Designing a minibinder against a Spo0A C-terminal domain-containing protein

The target was the sporulation initiation factor Spo0A C-terminal domain-containing protein from Evtepia gabavorous, or possibly one domain of it.

Target sequence: MNAIIQDIMRPFGVTPRYAGFPMLVASVELYLEDPNRLSAVIDEIYKPAAKRCRCTSDNVERNIRTIIQQAWRKDPAKLREMAGYTLFTYPKVSEFIEIIAREAEKRKKSSV

Starting minibinder: MEALLRKADRIIAALKAGEVPTLDDLERVRRRSLREMARFRSEQGEPHKFTLGPPVTDDPEETYQLVLETFIESLEFFKEVVRAAMRRNQ

The two are predicted to dock like this:
């Protein structure tokens, strides 16, 4: 999963140097285990991801938002394409996790 | 629909001219515009998301520039959405 998300994010100029990168990977993995986790994103995504990354849930949310804004500034058209629905502005964290997770699963299937 | 294109152009011109100089006023105009864009897309029966979140920076000037940049981009994209809708009505 880490390598796939690196490939997805590379065109946006987002690398593992971003503090939010491991937090995004953890958040995507948690979502893929149980998509219903987005019903309570703080308790079901941010807190478990924060535990894995040894940080706070506020750190997870804030650092992923930094990644979103970087990706949007770099290539909003690409994010719109990946979303598959109209985005007039950058997505919120829960929407972004869902978008990246879908793209990661699509690429995982295409590689085999 | 021509009126929507003209309104978007007026807002873009005002933003580029610095006529909305405070972050609070910029966010107010942006929030109102995003609601109008979402309403237009919903009336077309197309899927959309309305997103309002604070930008993540500690620098007030960088925050203003980020919001300004992304709002202008949103307006330019909205113009393309309107133009596509006009072509479908031909």
């Amino acid at each position: 999963m880490n390598a796939i998300i690196q490939d997805i994010m590379r065109p946006f100029g987002v690398t593992p140097r971003y503090a939010g990168f491991p937090m995004l990977v953890a958040s995507v993995e948690l979502y893929l285990e149980d998509p219903n986790r987005l019903s309570a994103v703080i308790d079901e995504i941010y807190k478990p991801a924060a535990k894995r990354c040894r940080c706070t849930s506020d750190n997870v949310e804030r650092n992923i938002r930094t990644i979103i804004q970087q990706a949007w500034r770099k290539d909003p058209a690409k994010l719109r394409e990946m979303a598959g629905y109209t985005l007039f502005t950058y997505p919120k964290v829960s929407e972004f996790i869902e978008i990246i997770a879908r793209e990661a699963e699509k690429r995982k299937k295409s590689s085999v | 629909m021509e009126a929507l294109l003209r309104k978007a152009d007026r807002i873009i011109a005002a933003l580029k001219a610095g006529e909305v100089p405070t972050l609070d006023d910029l966010e107010r105009v942006r929030r109102r515009s995003l609601r109008e864009m979402a309403r237009f897309r919903s009336e077309q029966g197309e899927p959309h998301k309305f997103t309002l979140g604070p930008p993540v920076t500690d620098d007030p000037e960088e925050t203003y520039q980020l919001v300004l940049e992304t709002f202008i981009e949103s307006l330019e994209f909205f113009k393309e959405v309107v133009r596509a809708a006009m072509r479908r009505n031909q």

All structures and binding effects described here came from computation, and none was measured.

1. The binder substitution Phe77→Trp, in helix 3, was expected to hurt badly. In the starting design, which served as the reference, Phe77 lay against the target's Arg80 and Phe88. With tryptophan, the model found no reliable placement for the binder, perhaps because the larger double ring did not fit this site.

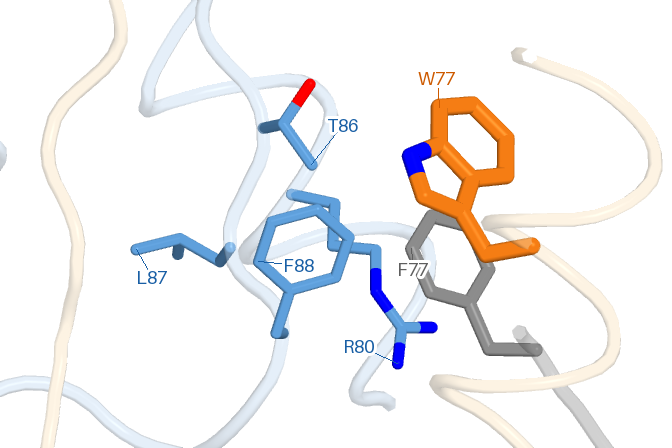
Phe77→Trp is shown near the target's Arg80 and Phe88, with the old side chain in gray, the new one in orange and target residues in blue. In every panel, a dashed line is a polar contact in that particular model; a bond that most other predictions lack is treated as absent in the text.

2. Leu34→Phe, in the binder's helix 2, underperformed in silico. Both side chains rested on the target's Phe88 and Thr89. Elsewhere, binder Phe50 gained contact with Phe88, but Pro47 lost its backbone hydrogen bonds to target Thr86, and Lys49 left target Tyr85. The added bulk may have unsettled the binder's loop.

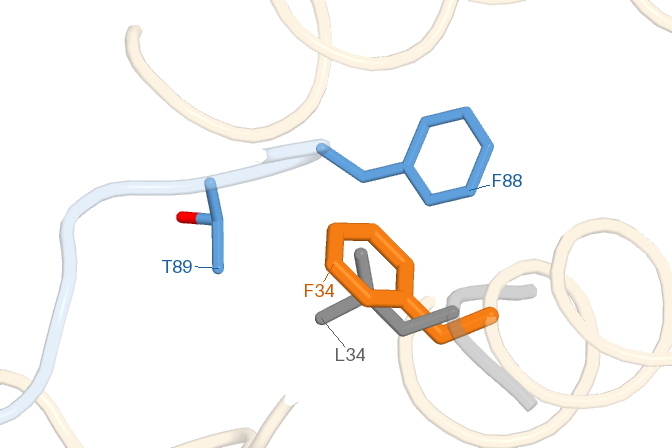
Leu34→Phe is shown beside the target's Phe88 and Thr89.

3. With Phe77→Val in helix 3, the binder was far less likely to bind, by the model. No dependable complex emerged. A short, branched valine probably could not fill the space that the ring had occupied against the target's Arg80 and Phe88.

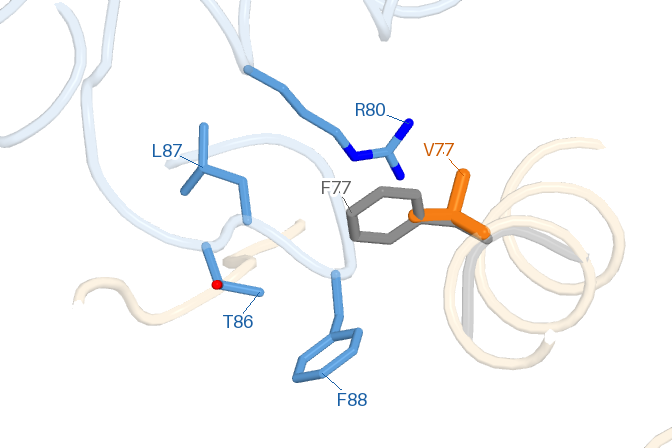
Phe77→Val is shown near the target's Arg80 and Phe88, with the variant overlaid on the earlier pose.

4. Asp58→Ser, in the binder's loop, made little difference in silico. Aspartate had formed a salt bridge with the target's Arg62, whereas serine had no stable partner. That charge pair therefore seemed dispensable, as salt bridges can be when water competes for both partners. The reference kept Asp58.

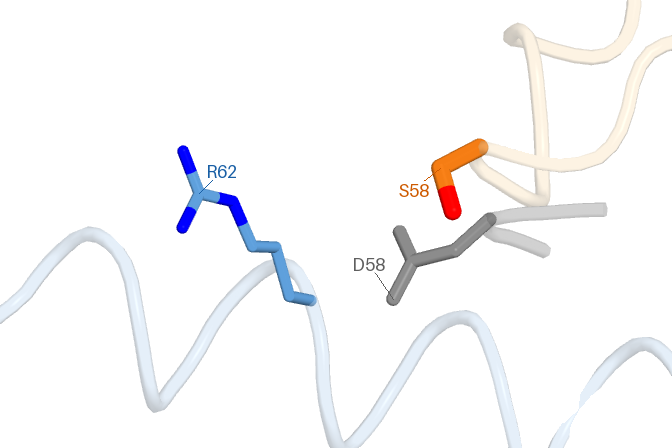
Asp58→Ser is shown with the target's Arg62.

5. The candidate with Arg30→Thr, in helix 2, underperformed by a wide margin in silico. Binder Arg30 had hydrogen-bonded to the target's Thr89, and after the substitution the model could not settle on a binding arrangement. Threonine can also form hydrogen bonds, but it lacks arginine's reach and positive charge, either of which may have mattered.

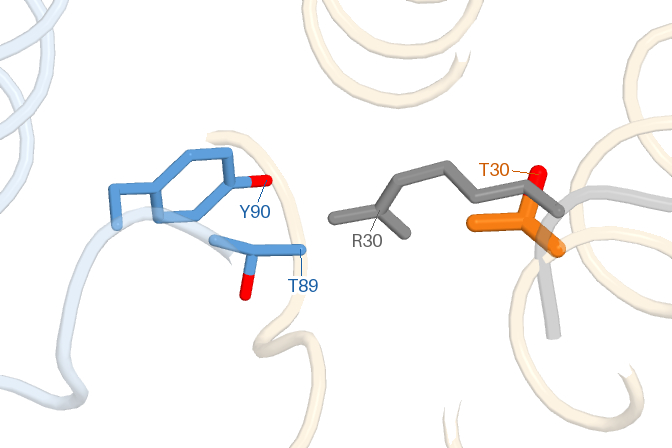
Arg30→Thr is shown near the target's Thr89 and Tyr90.

6. Met37→Thr, also in helix 2, was expected to hurt severely. The binder's methionine had been one of several side chains gathered around the target's Phe88, and the candidate could not be placed reliably. A shorter, more polar residue probably left that ring poorly covered, and threonine is also less suited to a helix.

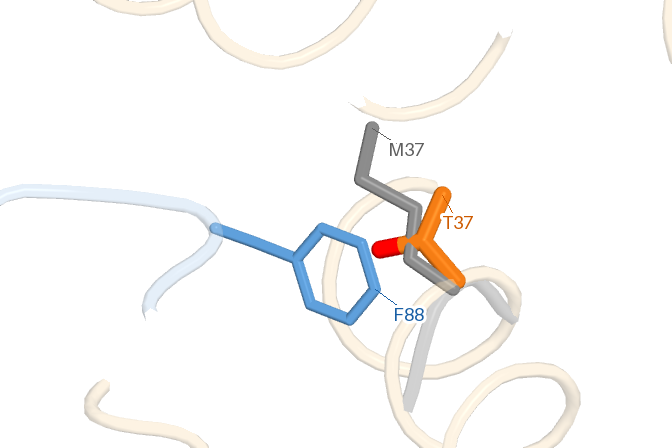
Met37→Thr is shown by the target's Phe88, with the variant superimposed on the earlier pose.

7. Thr57→Asp, in the binder's loop, outperformed the reference in silico. Neither residue held a steady contact with the target, so direct interactions did not explain the gain. The binder shifted: its Glu46 gained hydrogen bonds to target Thr86, its Arg41 switched to that residue's backbone, and its Pro47 lost the bond joining the two backbones. Binder Leu34 also drew away from target Phe88. This candidate became the reference.

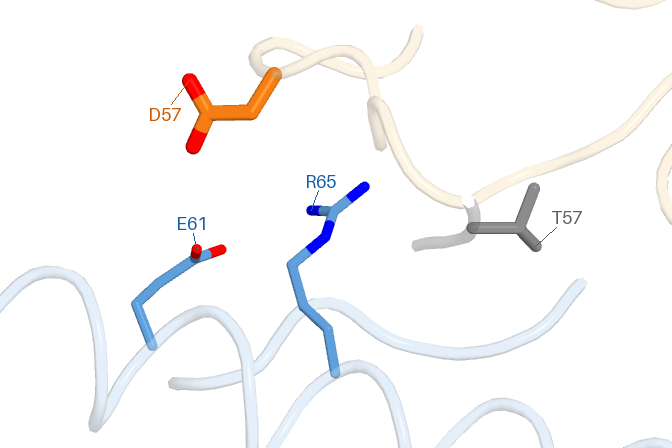
Thr57→Asp is shown near the target's Glu61 and Arg65, with the old binder overlaid on the new pose.

8. Phe77→Met, in helix 3, left the binder much less likely to bind, by the model. The candidate had no trustworthy placement on the target. Methionine is hydrophobic and close to phenylalanine in size, so the result suggested that the site at the target's Arg80 and Phe88 needed a flat, rigid ring as well as nonpolar bulk.

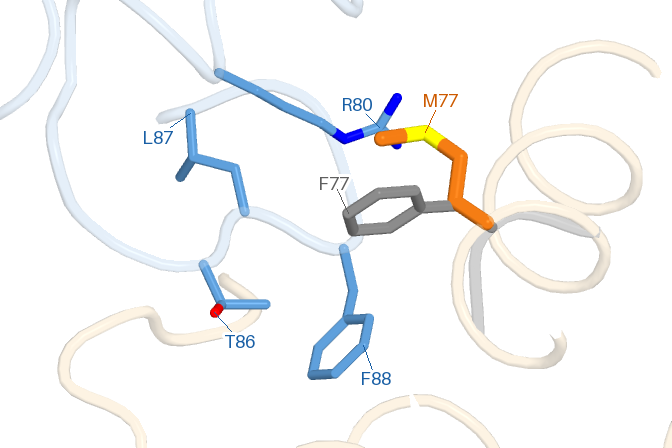
Phe77→Met is shown near the target's Arg80 and Phe88, with the variant placed on the earlier pose.

9. Glu46→Ala, in the binder's loop, was expected neither to help nor to hurt. Alanine gave up the glutamate's hydrogen bonds to target Thr86, and the binder shifted. Among other changes, its Arg41 returned to the Thr86 side chain and its Lys49 met target Glu95, while its Val81 left target Phe88. These exchanges may have balanced out. The reference retained Glu46.

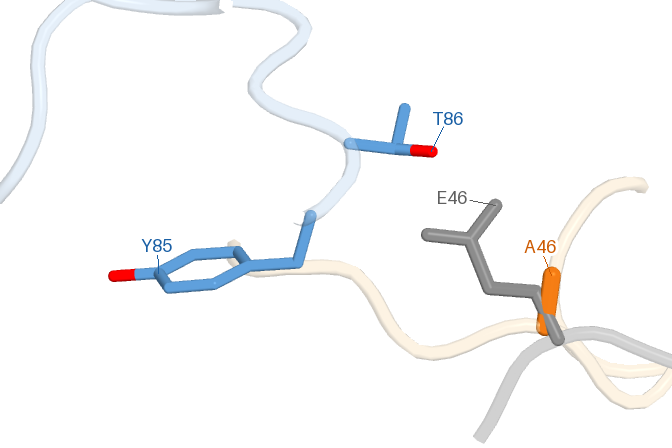
Glu46→Ala is shown beside the target's Tyr85 and Thr86.

10. The loop substitution Pro54→Asp was expected to help. In the reference, binder Pro54 had no stable target contact. Aspartate lay against the target's Arg65 and Lys92 and hydrogen-bonded to the backbone of Val93. That bond and the positive neighbors probably outweighed repulsion from nearby target Glu61. The binder also shifted, restoring Leu34's contact with Phe88 and Pro47's backbone pairing with Thr86, while Glu46 let go of Thr86. The candidate, carrying both Asp54 and Asp57, became the reference.

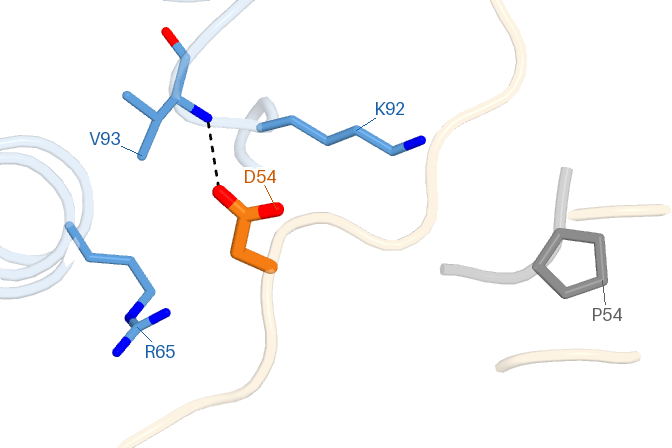
Pro54→Asp is shown with the target's Arg65, Lys92 and Val93, with the old binder overlaid on the new pose.

11. Thr70→Asn, in helix 3, made the binder less likely to bind, by the model. Threonine had nestled against the target's Trp72 and Tyr90. Asparagine kept Tyr90 and hydrogen-bonded to target Gln69 but no longer touched Trp72, and binder Leu66 and Glu69 both lost hold of target Arg73. The new bond apparently could not replace threonine's compact fit against both rings.

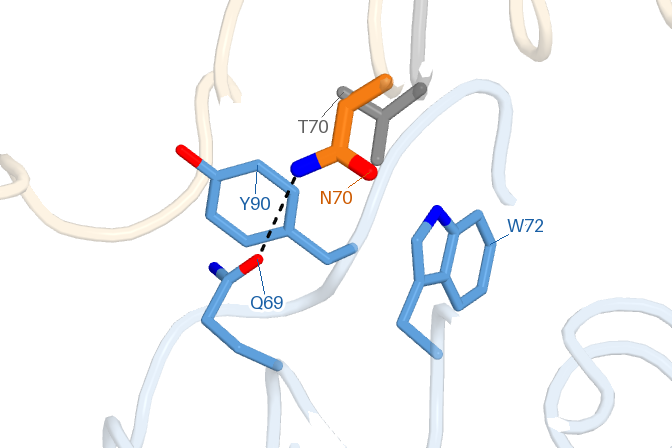
Thr70→Asn is shown among the target's Gln69, Trp72 and Tyr90.

12. In silico, the loop substitution Thr51→Tyr underperformed heavily. The binder's threonine had hydrogen-bonded to target Glu95, whereas tyrosine lay along the target's Tyr90, Pro91 and Lys92. Meanwhile, binder Pro47, Asp54 and Pro55 lost hydrogen bonds to target Thr86, Val93 and Arg65, respectively. Making room for the ring seemed to cost the loop its polar anchors.

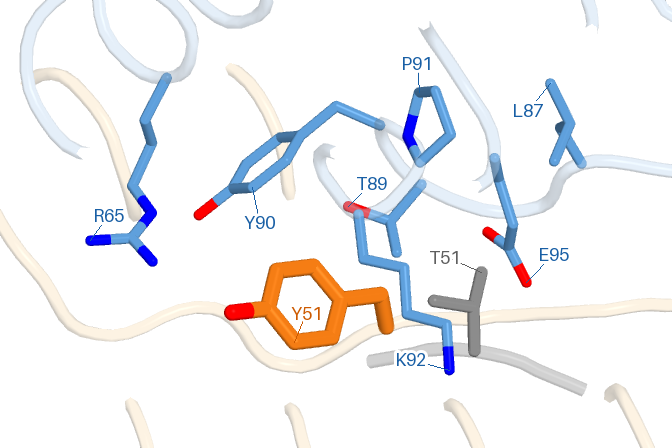
Thr51→Tyr is shown with target residues including Tyr90, Pro91, Lys92 and Glu95.

13. With Phe77→Tyr in helix 3, the binder was about as likely to bind as the reference, by the model. Tyrosine preserved the contacts with the target's Arg80 and Phe88, although binder Lys49 lost a salt bridge to target Glu98. Set beside tryptophan, valine and methionine, this suggested a site suited to a single aromatic ring, with room for a hydroxyl. Phe77 stayed in the reference.

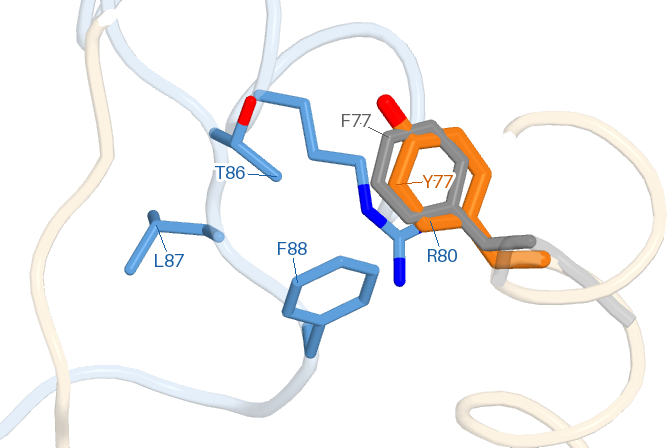
Phe77→Tyr is shown next to the target's Arg80 and Phe88.

14. Thr70→Ile, in helix 3, was expected to hurt. Isoleucine still touched the target's Trp72 and Tyr90, but the binder shifted, and Pro47's backbone bonds to target Thr86 gave way to bonds from binder Glu46. Since both a polar and a nonpolar replacement had fared worse, threonine's small size and particular shape probably mattered more than hydrophobicity alone.

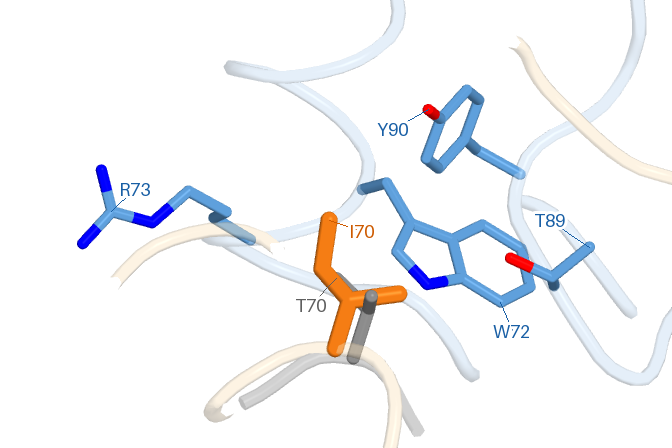
Thr70→Ile is shown with the target's Trp72, Arg73, Thr89 and Tyr90.

15. Arg30→Leu, in helix 2, underperformed the reference sharply in silico. By now the binder's arginine only grazed the target's Thr89 and Tyr90, and leucine brushed Thr89 alone. Contacts were traded elsewhere: binder Glu62 gained a salt bridge to target Arg73, for example, while Lys49 lost its bridge to target Glu98. Such light local contact did not explain so large a drop. Given the threonine result, arginine's charge or length may have supported the binder's own structure.

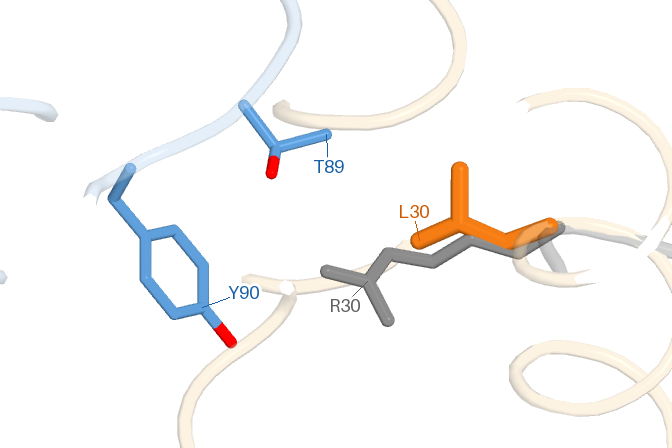
Arg30→Leu is shown near the target's Thr89 and Tyr90.

16. The candidate bearing Asp54→Asn in the loop was less likely to bind, by the model. Asparagine only skimmed the target's Lys92, giving up the aspartate's contact with Arg65 and its bond to the Val93 backbone. Binder Pro47 and Thr51 also lost their bonds to target Thr86 and Glu95. Because the two side chains are nearly the same shape, the comparison pointed to negative charge as the useful feature.

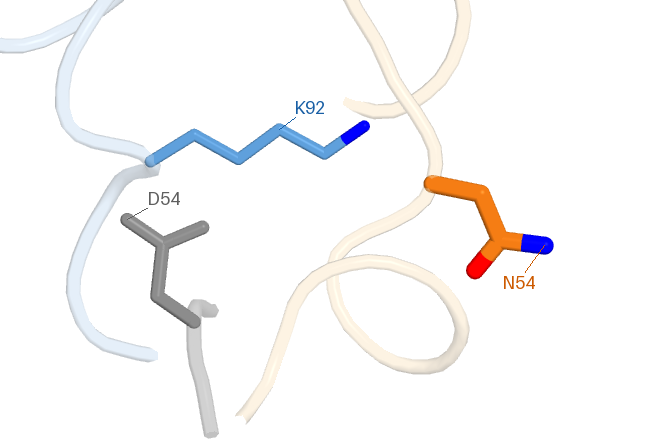
Asp54→Asn is shown by the target's Lys92, with the old binder superimposed on the new pose.

17. His48→Leu, in the binder's loop, underperformed in silico. Histidine had made only glancing contact with the target's Tyr85 and Thr86, and leucine made no lasting contact. Binder Glu46 gained a bond to Thr86, but Pro47 lost its backbone bonds there, and Lys49 lost its salt bridge to target Glu98. Histidine may have helped keep its two neighbors in position. The reference was unchanged.

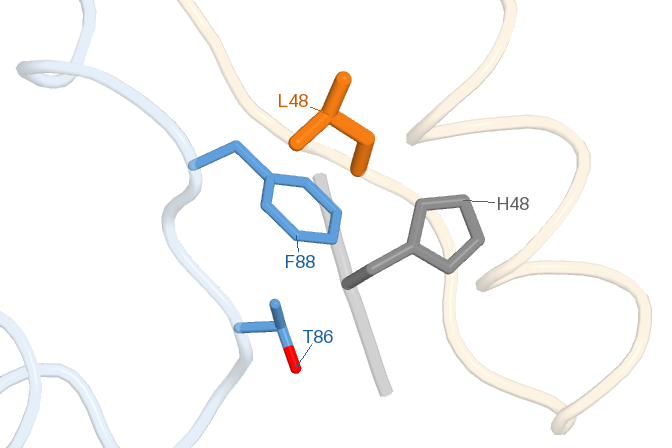
His48→Leu is shown near the target's Thr86 and Phe88.

The best design overall was candidate 10, which combined Thr57→Asp and Pro54→Asp. By the model, it was far more likely to bind than the starting design, and its interface was predicted with confidence.

Final minibinder: MEALLRKADRIIAALKAGEVPTLDDLERVRRRSLREMARFRSEQGEPHKFTLGDPVDDDPEETYQLVLETFIESLEFFKEVVRAAMRRNQ

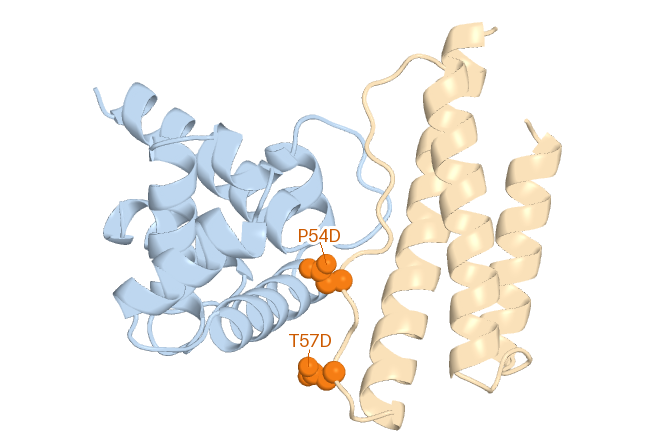
The whole final complex is shown with the target in pale blue, the binder in pale orange and the substituted side chains, Asp54 and Asp57, as orange spheres.

The predictions favored a binder that enclosed the target's Phe88 with Leu34, Met37, Arg41, Phe77 and Phe78, while Ser74 hydrogen-bonded to its backbone. Binder position 77 needed a single aromatic ring, phenylalanine or tyrosine. Leucine was preferred to phenylalanine at 34, methionine to threonine at 37, and compact threonine suited position 70, against target Trp72 and Tyr90. Binder Glu69 and Glu73 paired with target Arg73 and Arg80, although their importance went untested.

In the binder's loop, the model favored a negative charge at 54, beside target Arg65 and Lys92, and a small hydrogen-bonding residue at 51, facing target Glu95. Pro47's backbone pairing with target Thr86 was lost in several weaker candidates, but also with Thr57→Asp, so it was not an absolute requirement. Asp57, His48 and especially Arg30 were preferred despite little or no direct contact in the final complex, while Glu46 and Asp58 appeared replaceable when tested. The predictions argued against adding bulk at 34, 51 or 70, removing or doubling the ring at 77, neutralizing Asp54, and assuming that a residue with few contacts was free to change.